# Reading the Interface Between an Antibody Fv and a Cupin Domain

The target, a cupin type-2 domain-containing protein from Pseudomonadota: MRPEYGVLVCRLLEHLPKPVATGFGTSIVEVVPGGAVDLHSHHEHELWVLISGSGLFEADGQTTPVTGTMLFYIAPHQMHAIRNTDPEISLNFLSMWWD

The starting binder, an antibody Fv: VH: EVQLVESGGGLVQPGGSLRLSCAASGFKIKYLDINWVRQAPGKGLEWVGEIESKRLGSTTHYAESVKGRFTISRDDSKNSLYLQMNSLKTEDTAVYYCARRNYVFIGYGPRKGGLDPWGQGTTVTVSS VL: DIVMTQTPLSLSVTPGQPASISCKSSQSVVDSDGNTYLNWVLQKPGQSPQRLITEVSNRHSGVPDRFSGSGSGTDFTLKISRVEAEDVGVYYCMQLLELITFGQGTKLEIK

In silico complex, binder last:
């Protein structure tokens, strides 16, 4: 994991012993304590899988508590966000995206 | 709930000094870029400067109008940001806001987002 | 520095009518990856500024869909399809590619 724009990111496919053409990207992403990923959209399909921590996931104007092992599918152009509501503990999730 | 609260504003004469504070709650101020933005009476918003997160080396940047006179610092133990203002001029009269820069996550990684939250502001008046 | 120029600087609108605000940057606000660093901020009377739109067209949570942003490169527009009384305030465009700079602001009033 290394910092990008002040958050820790680990791009998992870059750590394979040899390059693999997968057709999808994947990373582990940190949301810093009390931080947030702002509401946004993009053309890719995306999955978010909670690894650790807790917070609030938002999509299409609906908020869902993020606790335990949870999976969120994000459709192309779907507005989505996540907030880390814990002021002390990072929220970490696995992201996978494809076209 | 994430919040920023400014304090330390007041009346000061030209050439004087003043230190503003910005206290954060609901997040650790060291993890995110924090900005100062000011607004002179009856005027628009003017960016003053920023301090980057500790992980990015706590680098500061300033608007040309304040460079050399203003210094931004952070005290992680008090979860607070400071704006030290020296050699104040009448044109520095303004409401001073602090604001946190968030992220967006686009495809393979994070990108810097917009400013949220903003504090309520603290008023600085530089007058003879 | 990137200069942001808004027009008009003042706008008086009958409730229910559309409004349009232009923002032009002195140079491109698009980075090498194609991301556009153009936001809109609203300051209601007596309040602190608040986020309205990010990355040209993305509405912040709770912003009604009557607000829309568009544009590319150096030319951007904020539109309100039907102005309501709660929309009064000063609208700023801002760029975040190279430090931060704001437009002069556009004051929206109800006739």
């Amino acid at each position: 994991m290394r910092p990008e724009y002040g958050v820790l990111v680990c791009r998992l496919l870059e750590h394979l012993p040899k390059p693999v053409a997968t057709g999808f990207g994947t990373s582990i992403v940190e949301v810093v304590p009390g931080g947030a990923v702002d509401l946004h959209s993009h053309h890719e399909h995306e999955l978010w899988v909670l690894i650790s921590g807790s917070g609030l996931f938002e999509a299409d104007g609906q908020t869902t508590p993020v606790t335990g092992t949870m999976l969120f599918y994000i459709a192309p152009h779907q507005m989505h966000a996540i907030r880390n509501t814990d002021p002390e503990i990072s929220l970490n999730f696995l992201s996978m995206w494809w076209d | 709930e994430v919040q920023l609260v400014e304090s330390g504003g007041g009346l000061v004469q030209p050439g004087g000094s003043l230190r503003l504070s910005c206290a954060a709650s609901g997040f650790k101020i060291k993890y995110l870029d924090i900005n100062w933005v000011r607004q002179a009476p009856g005027k628009g918003l003017e960016w003053v400067g920023e301090i980057e997160s500790k992980r990015l080396g706590s680098t500061t940047h300033y608007a040309e109008s304040v460079k050399g006179r203003f210094t931004i610092s952070r005290d992680d133990s008090k979860n607070s940001l400071y704006l030290q203002m020296n050699s104040l001029k009448t044109e520095d009269t303004a409401v001073y806001y602090c604001a946190r820069r968030n992220y967006v996550f686009i495809g393979y990684g994070p990108r810097k987002g917009g400013l949220d939250p903003w504090g309520q502001g603290t008023t600085v008046t530089v007058s003879s | 520095d990137i200069v942001m120029t808004q027009t008009p600087l003042s706008l008086s609108v009958t409730p229910g009518q559309p409004a349009s605000i232009s923002c032009k940057s002195s140079q491109s606000v698009v980075d090498s990856d194609g991301n556009t660093y153009l936001n809109w901020v609203l300051q209601k009377p007596g309040q602190s500024p608040q986020r309205l739109i990010t990355e040209v067209s993305n509405r912040h949570s709770g912003v009604p869909d009557r607000f829309s942003g568009s544009g590319s490169g150096t030319d951007f527009t904020l539109k309100i399809s039907r102005v309501e009384a709660e929309d009064v305030g000063v609208y700023y465009c801002m760029q975040l590619l190279e430090l931060i700079t704001f437009g002069q602001g556009t004051k929206l009033e109800i006739k």

The site spans target strands and loops, including Glu4 to Arg11, Val29 to His40, and Trp97. The binder meets it mainly through its heavy-chain loops, especially CDR-H3. All complexes here are computer models, and all outcomes are predictions rather than measurements.

Binder residues are labelled heavy or light, and numbering runs sequentially along each chain. Each variant is compared with the parent, the best design up to that point.

## Variant 1: heavy p.Ser53Gln and p.Arg100Ala

Heavy Ser53 in CDR-H2 grazes target Gly6, while heavy Arg100 in CDR-H3 hydrogen-bonds to the backbone of target Gly34. Would glutamine and alanine, respectively, help or hurt the interaction?

Result: They are predicted to hurt badly, and the parent stays. No reliable pose emerges. Alanine cannot make arginine's hydrogen bond and glutamine may crowd its surroundings, but their effects cannot be separated.

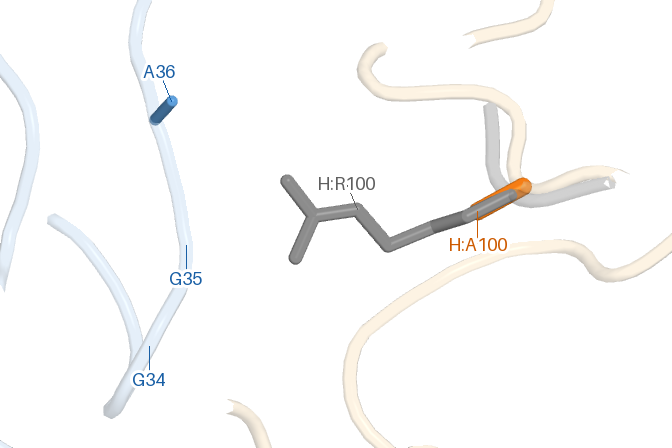
Heavy p.Arg100Ala is laid onto the parent's pose near target Gly34, Gly35 and Ala36, with the old side chain gray, the new one orange and target residues blue. Dashes in these pictures mark polar contacts in a single prediction; the description keeps to bonds found in a majority of the models.

## Variant 2: heavy p.Gly107Arg

Heavy Gly107 in CDR-H3 lightly brushes target His42, Glu44, Glu46 and Trp97. How would binding shift with arginine here?

Result: Predicted binding hardly shifts, so the edit is not kept. Arginine forms a salt bridge with target Glu44 and rests against target Trp97. These favorable-looking contacts do not explain the level outcome.

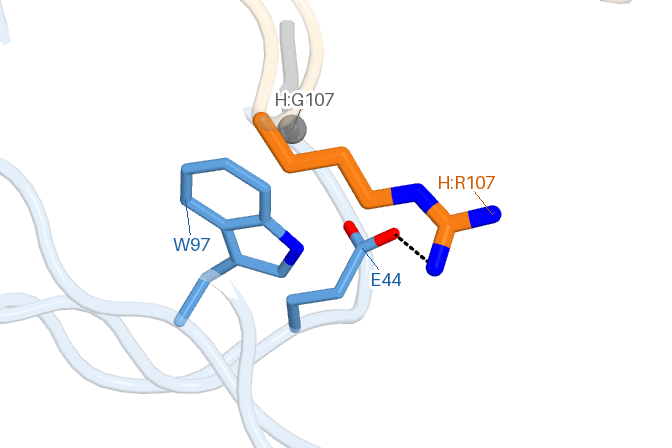
Heavy p.Gly107Arg is shown with target Glu44 and Trp97.

## Variant 3: heavy p.Asp33Tyr

Heavy Asp33 in CDR-H1 has no consistent contact with the target. If it became tyrosine, would binding suffer?

Result: No, it is expected to hold steady, and the parent is unchanged. The ring only skims target Tyr5, probably too lightly to matter.

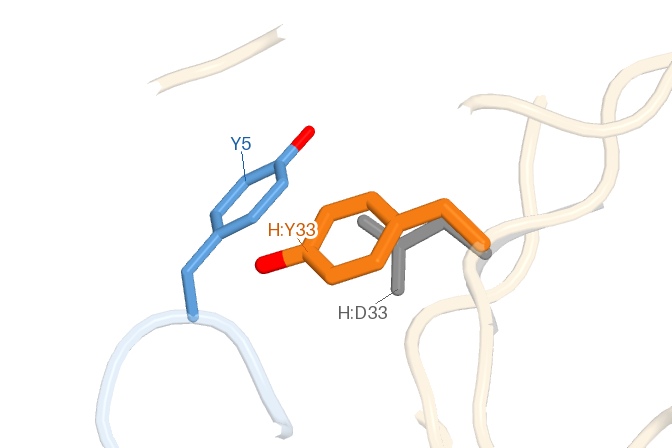
Heavy p.Asp33Tyr is shown with target Tyr5.

## Variant 4: heavy p.Phe105Leu and light p.Tyr37Phe

Heavy Phe105 in CDR-H3 lies against target Val29 and Ser95, its backbone hydrogen-bonded to target His40. Light Tyr37 in CDR-L1 just reaches target Tyr5. Could leucine and phenylalanine, respectively, boost affinity?

Result: Yes, predicted binding improves, and both edits enter the parent. Leucine keeps the backbone bond and nestles against target Val29, Trp48 and Phe93, while light Phe37 makes no lasting contact. Elsewhere, heavy Tyr103 meets target Ala36, and light Thr54 hydrogen-bonds to the backbone of target Leu39. Leucine may fit this hydrophobic patch better than a rigid ring, though neither edit can be credited alone.

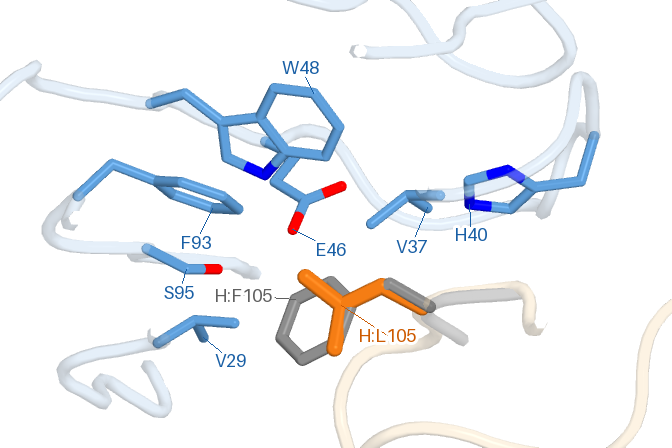
Heavy p.Phe105Leu is shown among target residues including Val29, His40, Trp48, Phe93 and Ser95.

## Variant 5: heavy p.Lys28Val and light p.Asn58Phe

Heavy Lys28 in CDR-H1 forms a salt bridge with target Glu88, and light Asn58 in CDR-L2 touches target Met79. Would valine and phenylalanine, respectively, help or hurt?

Result: They hurt severely in the prediction, and both are dropped. The binder has no dependable placement. Losing the salt bridge is a plausible cause, although the bulky phenylalanine could contribute.

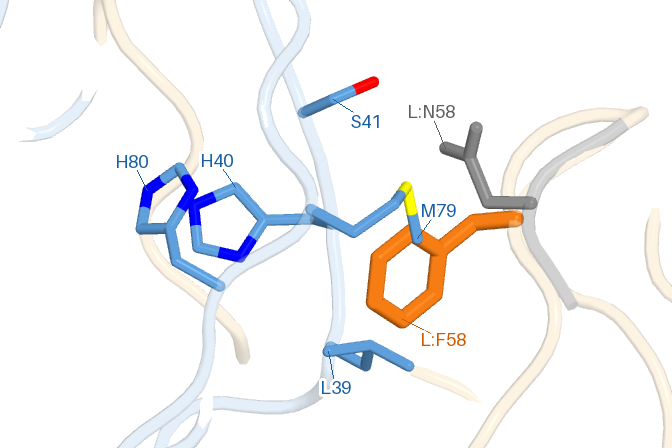
Light p.Asn58Phe is laid onto the parent's pose near target Leu39, His40, Ser41, Met79 and His80.

## Variant 6: heavy p.Tyr31Val

Heavy Tyr31 in CDR-H1 rests on target Val32 and Pro33. How would binding shift with valine in its place?

Result: It is predicted to weaken greatly, so tyrosine stays. No trustworthy pose is found. Valine lacks tyrosine's reach, ring and hydroxyl, and hydrophobic character alone is apparently not enough.

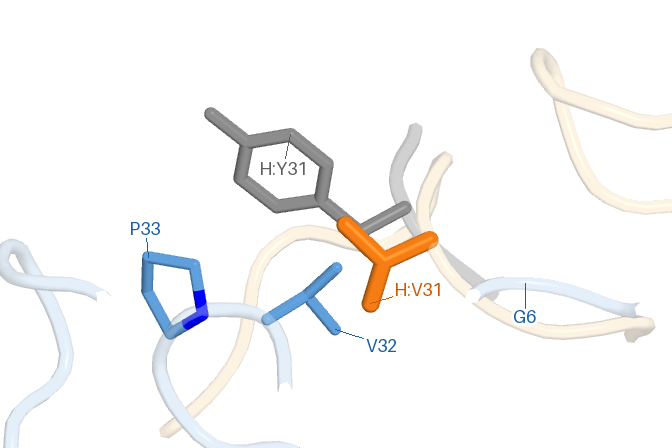
Heavy p.Tyr31Val is laid onto the parent's pose beside target Gly6, Val32 and Pro33.

## Variant 7: heavy p.Lys28Ile

Heavy Lys28, the charge partner of target Glu88, now changes alone. If it became isoleucine, would binding suffer?

Result: Yes, computed binding suffers greatly, and lysine remains. The pose is uncertain. Both variants that put a branched hydrocarbon here fare poorly, suggesting that the salt bridge matters.

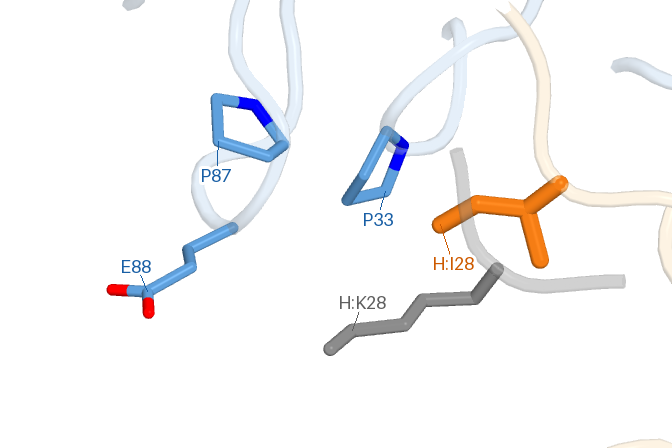
Heavy p.Lys28Ile is shown with target Pro33, Pro87 and Glu88.

## Variant 8: heavy p.Tyr31Phe

This edit keeps the ring of heavy Tyr31, which lies against target Val32 and Pro33, and removes its hydroxyl. Could that boost affinity?

Result: No, predicted binding falls sharply, and the parent stands. The complex cannot be modelled with confidence. With valine also disfavored, the hydroxyl seems important, though the parent's contacts do not show why.

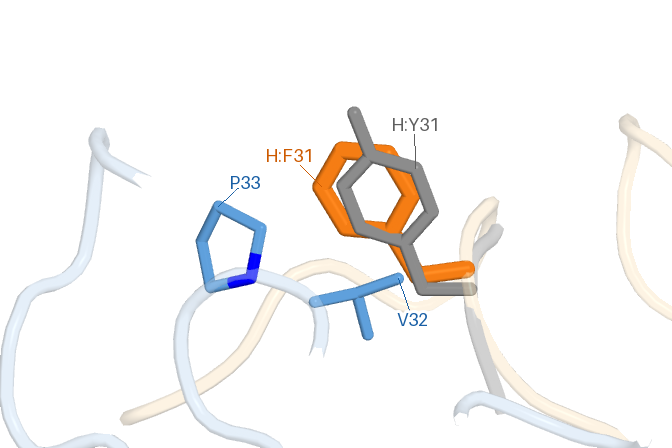
Heavy p.Tyr31Phe is shown with target Val32 and Pro33.

## Variant 9: heavy p.Asn102Lys

Heavy Asn102 in CDR-H3 sits against target Asp38 and hydrogen-bonds to it. Would lysine help or hurt?

Result: It is expected to hurt a great deal and is not kept. No convincing pose emerges. Despite its complementary charge, lysine may be too long for this spot, where target Asp38 already pairs with light Arg51.

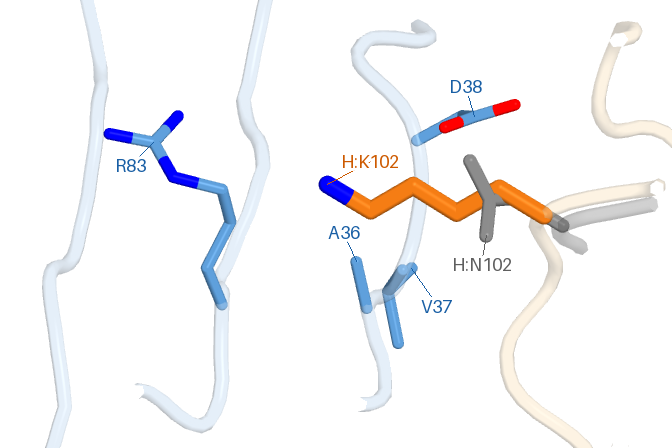
Heavy p.Asn102Lys is laid onto the parent's pose near target Ala36, Val37, Asp38 and Arg83.

## Variant 10: heavy p.Tyr108Gly

Heavy Tyr108 in CDR-H3 hydrogen-bonds through its backbone to target Arg11. How would binding shift with glycine here?

Result: It is predicted to strengthen, and this variant becomes the parent. The glycine backbone bonds to target Ser27, while the backbone of heavy Gly107 takes over the bond to target Arg11. Added flexibility may let the loop settle better. The gain comes even though heavy Tyr103 loses contact with target Ala36 and heavy Arg111 nears the like-charged target Arg11.

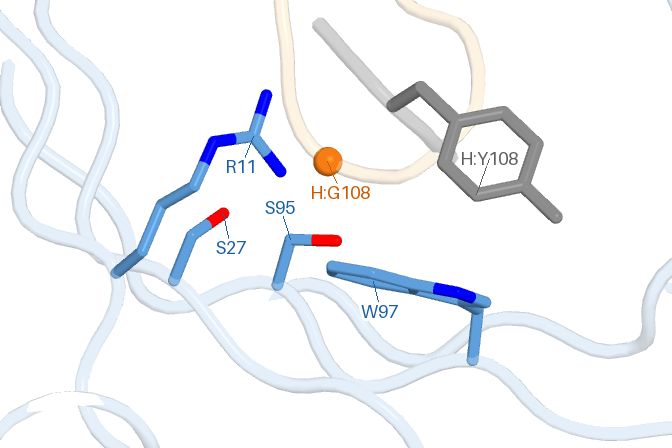
Heavy p.Tyr108Gly is shown with target Arg11, Ser27, Ser95 and Trp97, with the old binder laid onto the new pose.

## Variant 11: heavy p.Gly107Arg

In the current parent, the backbone of heavy Gly107 bonds to target Arg11. Could arginine boost affinity in this setting?

Result: Yes, modelled binding improves, and the edit is carried forward. Arginine retains the backbone bond, forms a salt bridge with target Glu44 and leans on target Trp97. Heavy Arg111 also no longer sits close to target Arg11. The same edit is neutral in variant 2, so its value appears to depend on the intervening edits, perhaps the adjacent heavy Gly108.

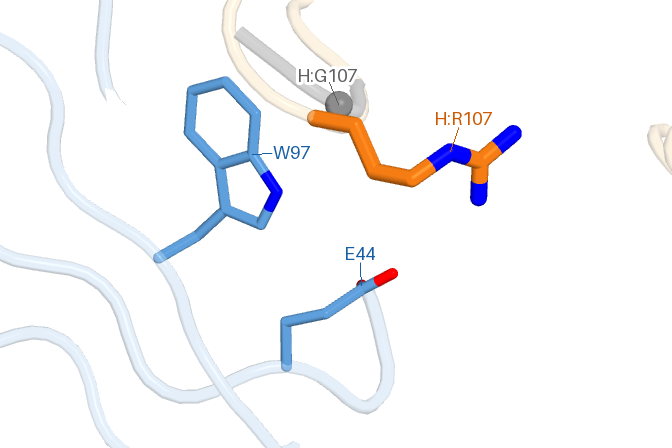
Heavy p.Gly107Arg is shown beside target Glu44 and Trp97.

## Variant 12: heavy p.Tyr103Met

Heavy Tyr103 in CDR-H3 contacts target Val7 and Val37, hydrogen-bonds to the backbone of target Glu30, and pairs backbone to backbone with target Asp38. Could methionine boost affinity?

Result: No, it reduces predicted binding, so tyrosine stays. Methionine preserves both valine contacts and the backbone pairing but loses the bond to target Glu30, which points to a role for tyrosine's hydroxyl.

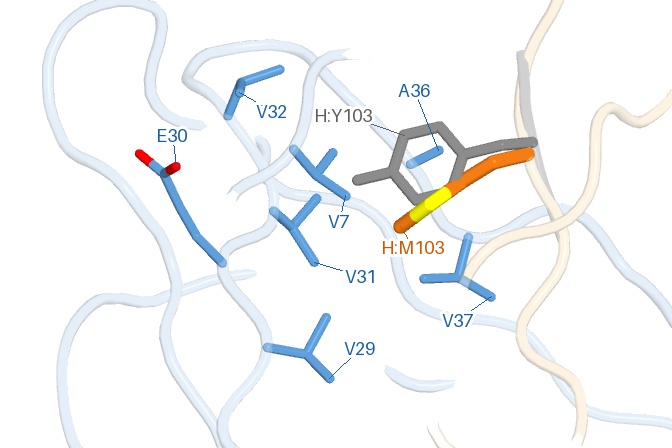
Heavy p.Tyr103Met is shown among target residues including Val7, Glu30 and Val37.

## Variant 13: heavy p.Arg100Leu

Heavy Arg100 donates a hydrogen bond to the backbone of target Gly34. Would leucine help or hurt?

Result: It hurts in the prediction, and the parent is retained. Leucine finds no stable target contact, and heavy Arg55 and Leu56 lose their hold on target Gly6. Arginine's bond may therefore help seat CDR-H2 as well.

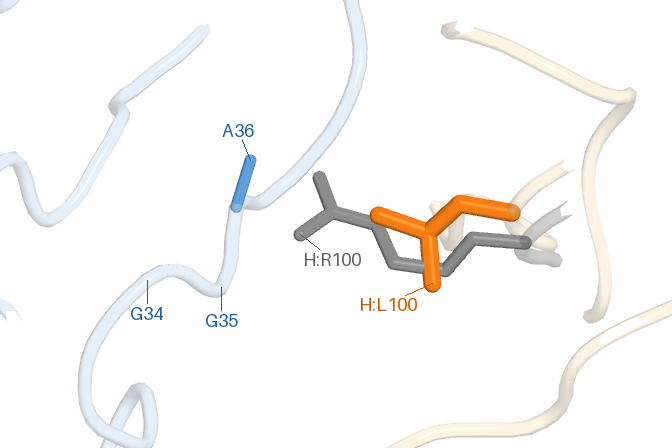
Heavy p.Arg100Leu is shown with target Gly34, Gly35 and Ala36.

## Variant 14: heavy p.Arg107Trp

Heavy Arg107 pairs with target Glu44, lies against target Trp97 and bonds through its backbone to target Arg11. How would binding shift with tryptophan?

Result: It is expected to weaken, so arginine remains. Tryptophan touches target His43, Glu44 and Trp97, and its backbone bonds to target Arg11 and Glu44. Light Asn58 also gains a hydrogen bond to target Ser41. These additions apparently fail to repay the lost salt bridge.

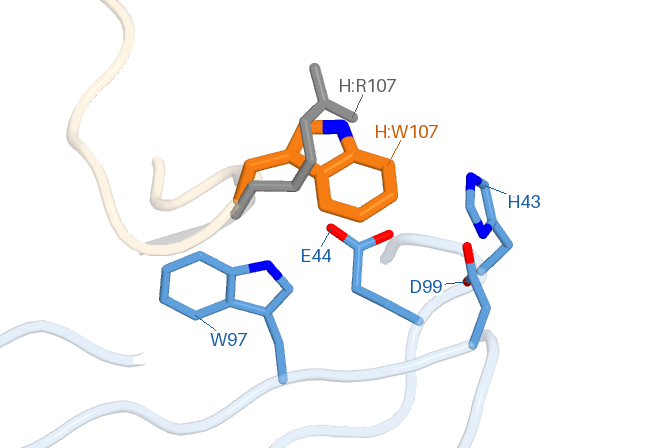
Heavy p.Arg107Trp is shown with target His43, Glu44, Trp97 and Asp99.

## Variant 15: heavy p.Tyr103Asp

Heavy Tyr103 lies against target Val7 and Val37 and bonds to the backbones of target Glu30 and Asp38. If it became aspartate, would binding suffer?

Result: Yes, predicted binding suffers, and the edit is dropped. Aspartate touches target Tyr5 and keeps the pairing with target Asp38, but loses the other contacts. Heavy Arg55 and Leu56 loosen from target Gly6. Heavy Arg107 presses on target Glu44 but loses its bond to target Arg11, which heavy Arg111 again approaches. A short, charged side chain probably suits this hydrophobic spot poorly.

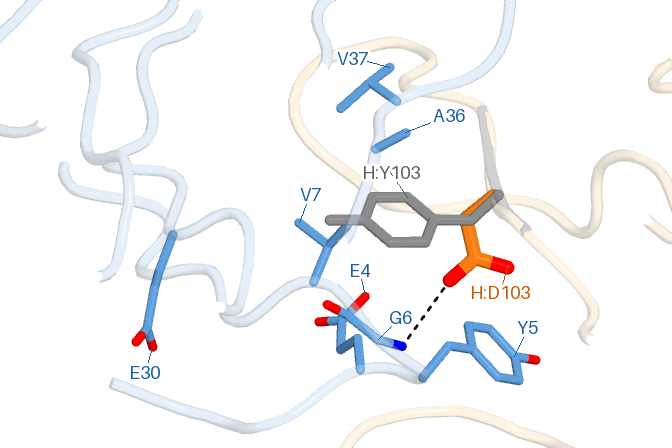
Heavy p.Tyr103Asp is shown among target residues including Tyr5, Val7, Glu30 and Val37.

## Variant 16: heavy p.Gly108Arg

The backbone of heavy Gly108 hydrogen-bonds to target Ser27. Could arginine here boost affinity?

Result: No, computed binding drops steeply, and glycine stays. The backbone bond switches to target Arg11, heavy Arg107 loses its own bond to that residue, and heavy Ile106 leaves target His42. As with tyrosine here, bulk may prevent the better loop shape, and nearby positive charges may add repulsion.

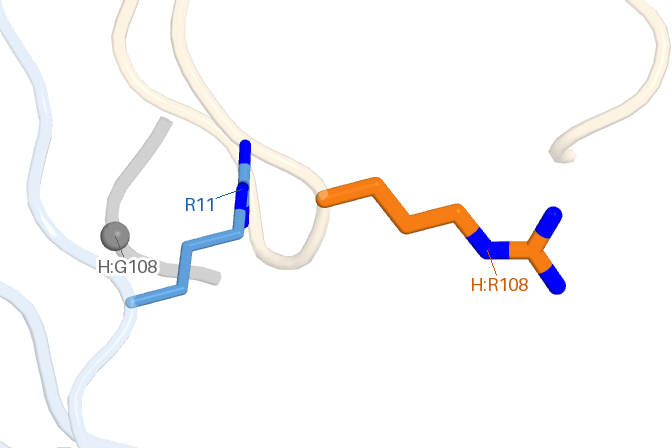
Heavy p.Gly108Arg is shown with target Arg11, with the old binder laid onto the new pose.

## The overall best design

Variant 11 ranks highest, with predicted binding far better than the start's and a confidently modelled interface. It carries heavy p.Phe105Leu, p.Gly107Arg and p.Tyr108Gly, plus light p.Tyr37Phe.

Its sequence: VH: EVQLVESGGGLVQPGGSLRLSCAASGFKIKYLDINWVRQAPGKGLEWVGEIESKRLGSTTHYAESVKGRFTISRDDSKNSLYLQMNSLKTEDTAVYYCARRNYVLIRGGPRKGGLDPWGQGTTVTVSS VL: DIVMTQTPLSLSVTPGQPASISCKSSQSVVDSDGNTFLNWVLQKPGQSPQRLITEVSNRHSGVPDRFSGSGSGTDFTLKISRVEAEDVGVYYCMQLLELITFGQGTKLEIK

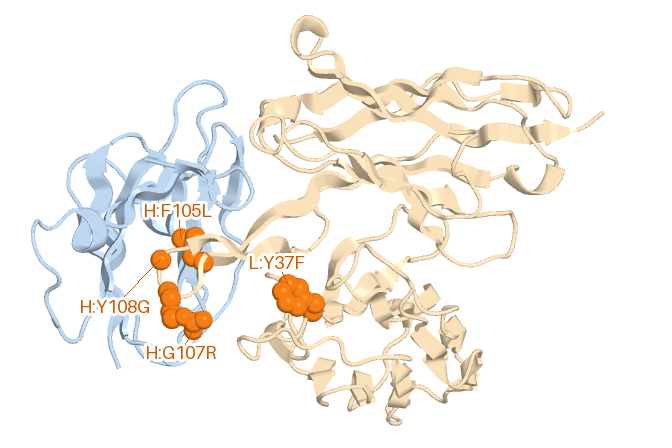
The whole final complex shows the target in pale blue and the binder in pale orange, with side chains that differ from the start as orange spheres.

## What this target wants from a binder

In CDR-H3, the predictions favor heavy Arg100 reaching the backbone of target Gly34, a compact, polar heavy Asn102 at target Asp38, and heavy Tyr103 supplying both a ring and a hydroxyl. Further along, they favor a positive heavy Arg107 facing target Glu44, next to a flexible heavy Gly108. Heavy Leu105 appears to suit target Val29, Trp48 and Phe93, although its gain is never separated from that of light Phe37.

In CDR-H1, they favor a positive heavy Lys28 opposite target Glu88 and tyrosine at heavy position 31, against target Val32 and Pro33.

The predictions disfavor hydrophobic replacements for heavy Lys28, Arg100 or Arg107, loss of heavy Tyr31 or Tyr103, lysine at heavy position 102, and bulk at heavy position 108. Extra contacts alone do not ensure better predicted binding, and an edit's value can change with the parent that receives it.